Antibody side chains at the surface of an Enterobacterales stress protein

The binder covers a patch where a helix, strands and loops meet, mixing exposed hydrophobic groups with charges of both signs. The target is a stress protein from Enterobacterales, possibly a single domain of it, and the binder is an antibody Fv. All structures and outcomes here are computed predictions, and none comes from an assay.

Target: MIRHILFITPADDASADQIKAVRAAFLCIPQQVEGVVSVEWGVNDSPEGKNAGYTHCVLMTFADEAARQRYLPHPAHDALKFIFRPVLREIIVLDFTLAPEDAAAVTLPGG

Starting Fv: VH: QVQLQQSGAELVRPGTSVKISCKASGYTFINSYIGWVKQRPGHGLEWIGDIRLINGKTNYNEKFKGKATLTADTSSSTAYMQLSSLTSEDSAVYFCATSLNKKYYWGQGTTLTVSS VL: DIQMTQSSSSFSVSLGDRTTITCKASEDVNNSVAWFQQKPGNAPRLLISGGTTLQTGVPSRFSGSGSGKDYTLSITSLQTEDVATYYCQQRFDLTHTFGGGTKLEIK

Heavy-chain and light-chain residues carry the prefixes H: and L:, while target residues have none. Numbering is sequential along each chain.

At the start, the light chain lies against F82, R85 and P86 on the helix. The heavy chain covers strand residues T9, R89 and E90 and the loops bearing D12, A52 and G53. Each step makes paired replacements in the template, the best design so far, and is compared with it.

1. The binder bearing H:K57R/L:F92Y is predicted to stick better than the starting design. In CDR-H2, lysine only grazes E90, whereas arginine, with its broad guanidinium group, forms a salt bridge to it and a hydrogen bond to Y54. In CDR-L3, tyrosine keeps phenylalanine's contacts with F82, R85 and P86. Backbone hydrogen bonds also appear, from H:K102 to D12 and A14 and from L:N30 to F82. Arginine offers the clearer explanation, but its effect is not isolated. Both replacements enter the template.

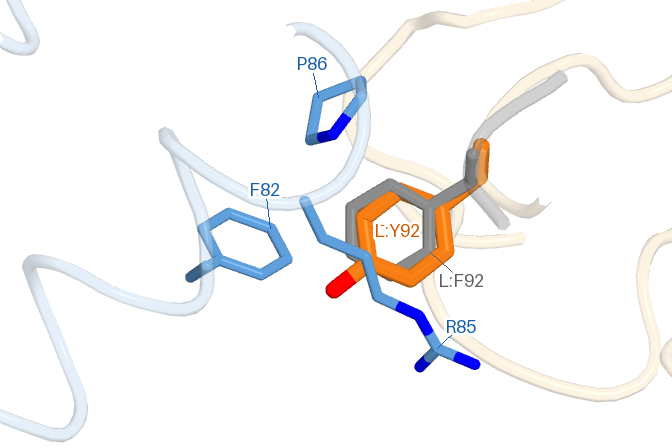
L:F92Y beside F82, R85 and P86, with the old side chain gray, the new one orange and target residues blue. Only one of the repeated predictions is pictured each time, with dashes for its possible hydrogen bonds; the text counts only contacts that most of the models share.

2. When H:N59Q/L:D28M is modeled, the complex is destabilized. Glutamine in CDR-H2 remains as marginal to R89 as asparagine, and methionine in CDR-L1 rests on F82 as aspartate does. Close contact with E90 shifts from H:R52 to H:R57. These small differences do not explain the loss, and the template stands.

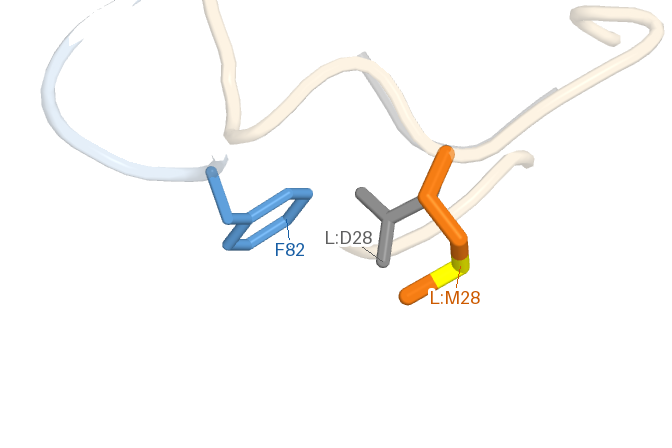
L:D28M next to F82.

3. Adding L:S32D/L:L94F should make binding much weaker. In the template, the CDR-L1 serine brushes P86 and the CDR-L3 leucine lies against R89. The variant cannot be placed reliably, so its contacts are unknown. A carboxylate beside a nonpolar proline ring could be costly, but the larger phenylalanine cannot be excluded on this evidence. Neither is kept.

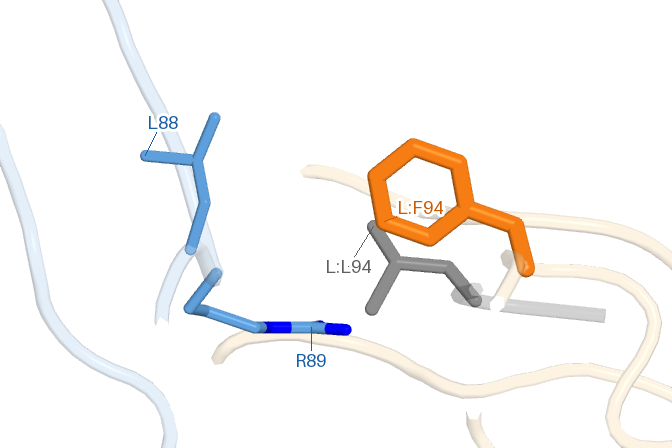
L:L94F laid onto the template's pose, near L88 and R89.

4. Following L:S32G/L:Y92R, the predicted complex is far less stable, with no dependable binding arrangement. Glycine removes the small side chain near P86. Arginine takes away the ring lying on F82, R85 and P86 and could bring positive charge close to R85. Either might hurt, and the template is unchanged.

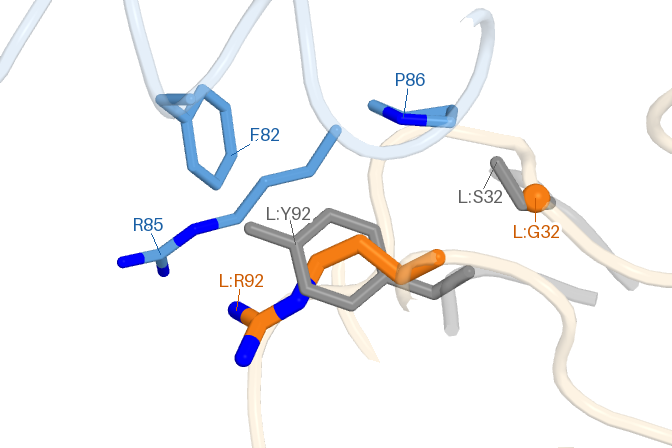
L:Y92R and L:S32G with F82, R85 and P86.

5. The binder bearing H:R52K/L:Y92E is expected to stick far worse than the template, and its position is uncertain. H:R52, in CDR-H2, hydrogen-bonds to T9 and the G53 backbone while pairing with E90. Lysine keeps the charge but probably cannot span those partners. Glutamate might complement R85, yet it gives up the aromatic face against the helix. Both are dropped.

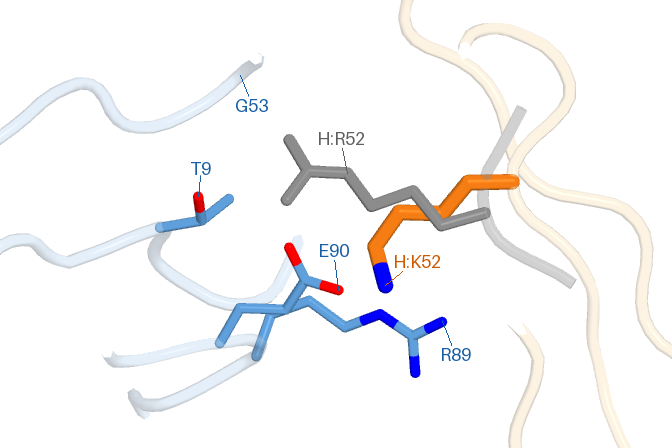
H:R52K laid onto the template's pose, among T9, G53, R89 and E90.

6. Modeling H:D50G/L:Y92I strongly destabilizes the complex and leaves its geometry unresolved. Glycine removes the CDR-H2 carboxylate that forms a salt bridge with R89. Isoleucine is hydrophobic, but its branched shape may cover the helix poorly compared with a flat ring. The two costs cannot be separated, and the template stays.

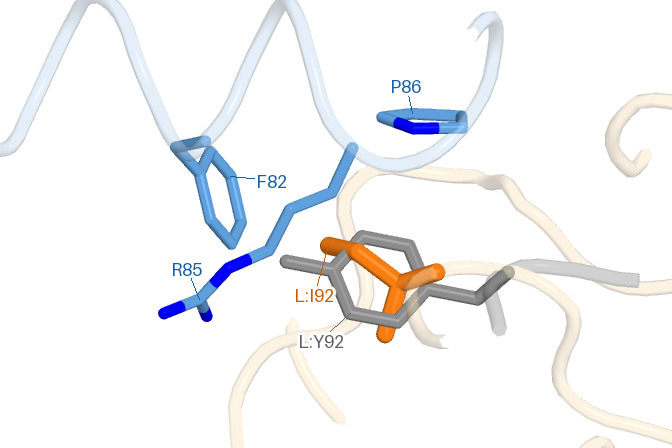
L:Y92I facing F82, R85 and P86.

7. Adding H:Y33F/L:S32A should make binding tighter. Each replacement removes a hydroxyl. The CDR-H1 ring, already against R89, now also meets E90, and alanine settles onto P86, which serine only skims. Nearby, H:N55 gains a hydrogen bond to Y54, H:R57 closes on E90 and L:N30 reaches P86. Less polar groups plausibly fit these surfaces more snugly, though neither earns the credit alone. This becomes the template.

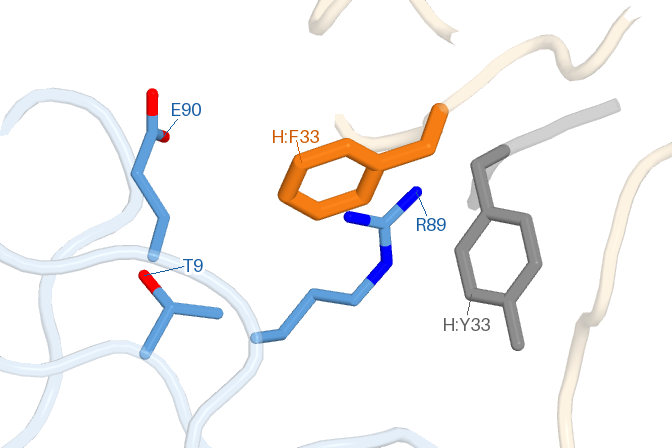
H:Y33F with T9, R89 and E90.

8. Following L:R91K/L:L94F, the modeled complex is more stable. Both sit in CDR-L3. Lysine gives up arginine's salt bridge to D13 and only grazes R85. Leucine is by now barely within reach of L88 and R89, whereas phenylalanine spreads across L88, R89, E90 and I91. That broader contact probably outweighs the lost charge pair. It also points to L:S32D as the likelier problem in step 3, although the template has changed since. Both replacements are carried forward.

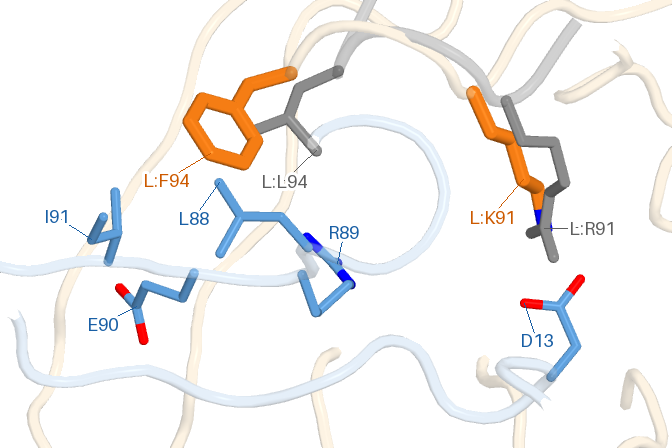
L:L94F and L:R91K with D13, L88, R89, E90 and I91.

9. The binder bearing H:D50E/L:N30T is predicted to stick much worse than the template. Glutamate preserves the salt bridge to R89. In CDR-L1, threonine still touches F82 but loses asparagine's hydrogen bond to its backbone and the contact with P86. The shorter, branched side chain may lack the reach, although the longer acid could contribute too. Neither is retained.

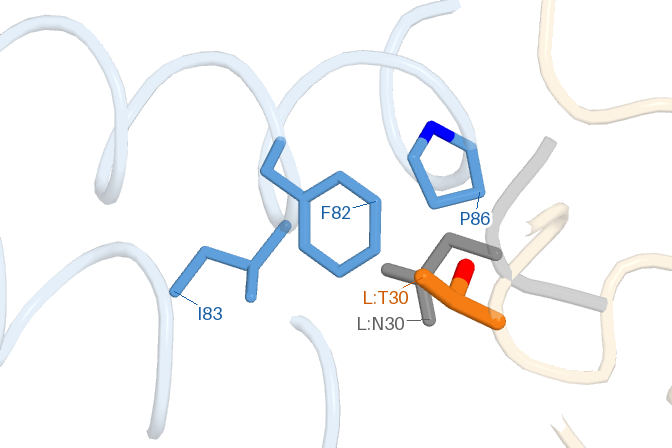
L:N30T near F82, I83 and P86.

10. When H:F33W/L:Y92L is modeled, the complex is greatly destabilized, and no trustworthy placement emerges. Tryptophan may be too bulky for the space phenylalanine fills against R89 and E90. Leucine, like isoleucine, offers the helix a greasy side chain without a flat face. The template stands.

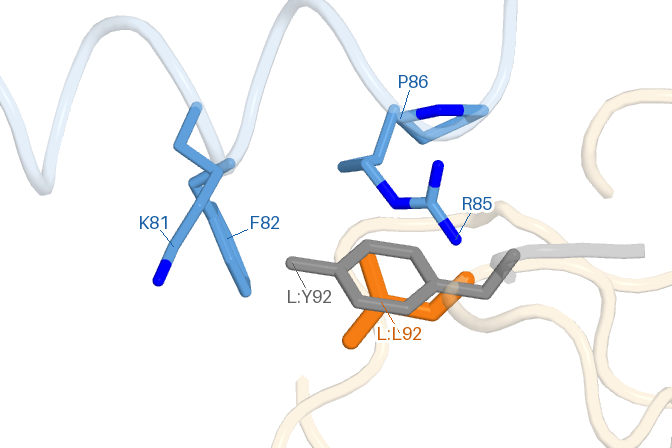
L:Y92L with K81, F82, R85 and P86.

11. Adding H:D50L/L:A32K should weaken binding greatly, and the model cannot settle where this variant sits. Leucine approximates aspartate's shape but cannot balance the charge of R89. Lysine puts a long, charged chain where a methyl group meets P86. Either mismatch could be responsible, and both are discarded.

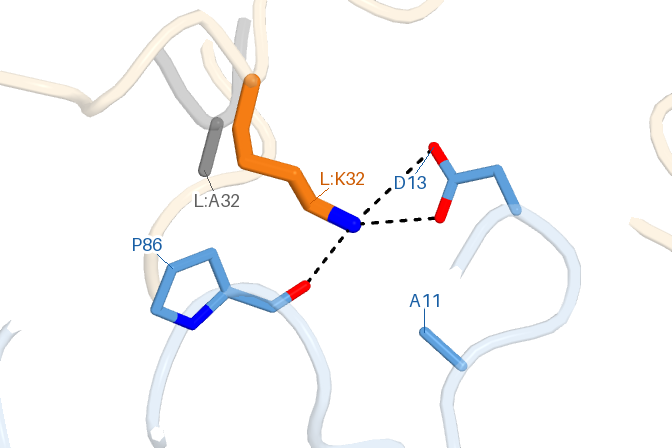
L:A32K with A11, D13 and P86.

12. Following H:F33Y/L:S49D, the predicted complex is less stable. The restored tyrosine stays on R89 and hydrogen-bonds to E90. In the light-chain framework, a serine at the fringe of D13 becomes an aspartate pressed against it. Repulsion between these acids is a plausible cause, though the hydroxyl may also cost more than its new bond repays. The template is kept.

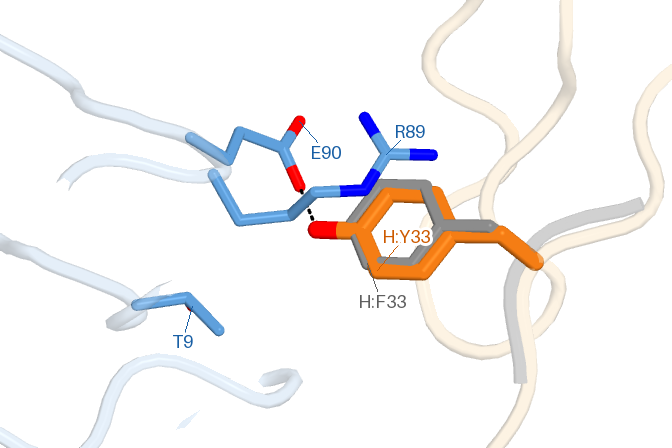
H:F33Y with T9, R89 and E90.

13. The binder bearing L:A32I/L:Y92I is expected to stick far worse than the template, with no reliable geometry. Both positions face P86. Isoleucine may crowd the spot that alanine fills, while the other replacement again removes the ring from the helix. Hydrophobicity alone seems insufficient here, and neither is kept.

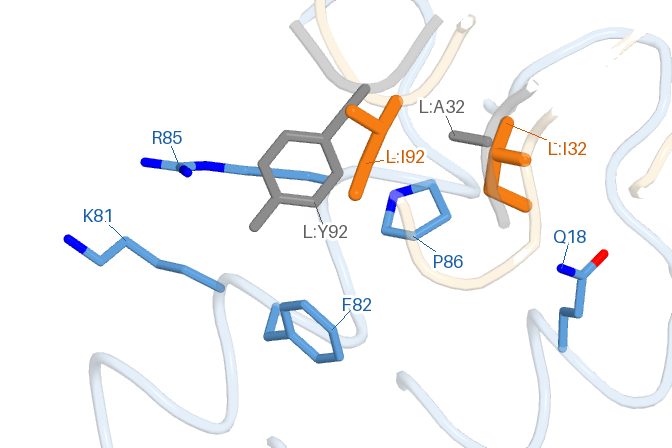
L:Y92I and L:A32I with Q18, K81, F82, R85 and P86.

14. Modeling H:D50E/L:F94Y destabilizes the complex. Glutamate again holds R89, but tyrosine makes no lasting target contact where phenylalanine covers L88 through I91. H:S99 also loses a hydrogen bond to D12. The added hydroxyl may keep the ring from seating, although H:D50E, shared with step 9, remains a suspect. The template is unchanged.

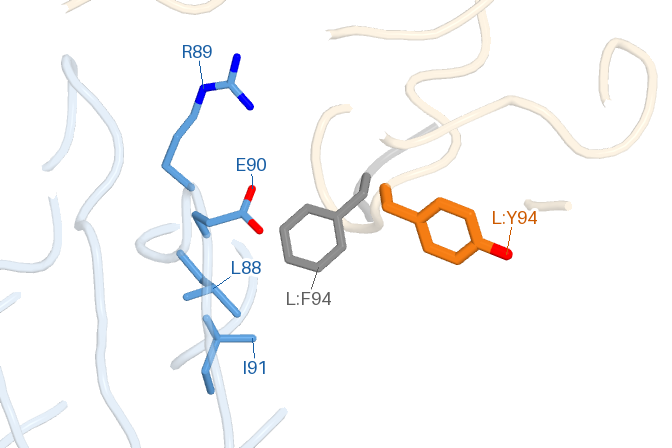
L:F94Y with L88, R89, E90 and I91.

15. Adding H:L100G/L:N30Q should make binding much weaker. In CDR-H3, glycine is as peripheral to D12 as leucine, and glutamine keeps asparagine's contacts with F82 and P86. The changes lie elsewhere: H:S99 loses its bond to D12, L:A32 leaves P86 and L:Y92 leaves F82. New contacts from H:N55 to the A52 backbone and H:K102 to D13 apparently fail to compensate. A looser CDR-H3 or a longer amide may shift the neighboring loops. Both are dropped.

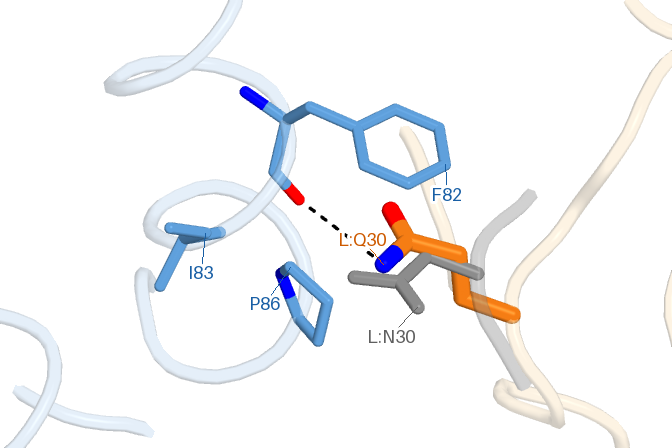
L:N30Q near F82, I83 and P86.

The best design overall comes from step 8 and carries H:Y33F/H:K57R/L:S32A/L:R91K/L:F92Y/L:L94F. It is predicted to bind far better than the start, with moderate confidence in the modeled interface.

Final Fv: VH: QVQLQQSGAELVRPGTSVKISCKASGYTFINSFIGWVKQRPGHGLEWIGDIRLINGRTNYNEKFKGKATLTADTSSSTAYMQLSSLTSEDSAVYFCATSLNKKYYWGQGTTLTVSS VL: DIQMTQSSSSFSVSLGDRTTITCKASEDVNNAVAWFQQKPGNAPRLLISGGTTLQTGVPSRFSGSGSGKDYTLSITSLQTEDVATYYCQQKYDFTHTFGGGTKLEIK

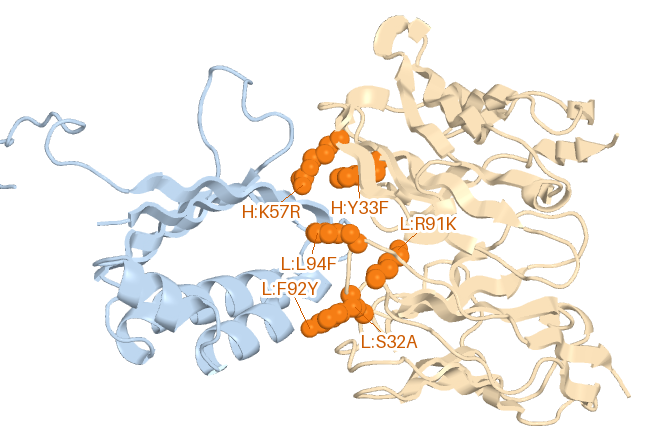
The final complex, with the target pale blue, the binder pale orange and side chains that differ from the start as orange spheres.

What does this target want? Because replacements come in pairs, preferences at single positions are inferences. On the helix, the predictions favor an aromatic ring at L:92 against F82, R85 and P86, a small alanine at L:32, and asparagine at L:30 to bond with the F82 backbone. Along L88 to I91, they favor phenylalanine at L:94 and H:33, surrounded by complementary charges: aspartate at H:50 for R89, and arginines at H:52 and H:57 for E90. Those arginines also hydrogen-bond to T9, G53 and Y54. CDR-H3 holds D12 through H:S99, H:N101 and H:K102, while the salt bridge from L:91 to D13 appears dispensable.

The predictions disfavor designs that lose the L:92 ring, put charge or bulk at L:32, enlarge either phenylalanine, or bring an acid up to D13. Even conservative replacements at H:50, H:52 and L:30 occur only in designs predicted to bind more weakly, so length and shape deserve as much care as charge.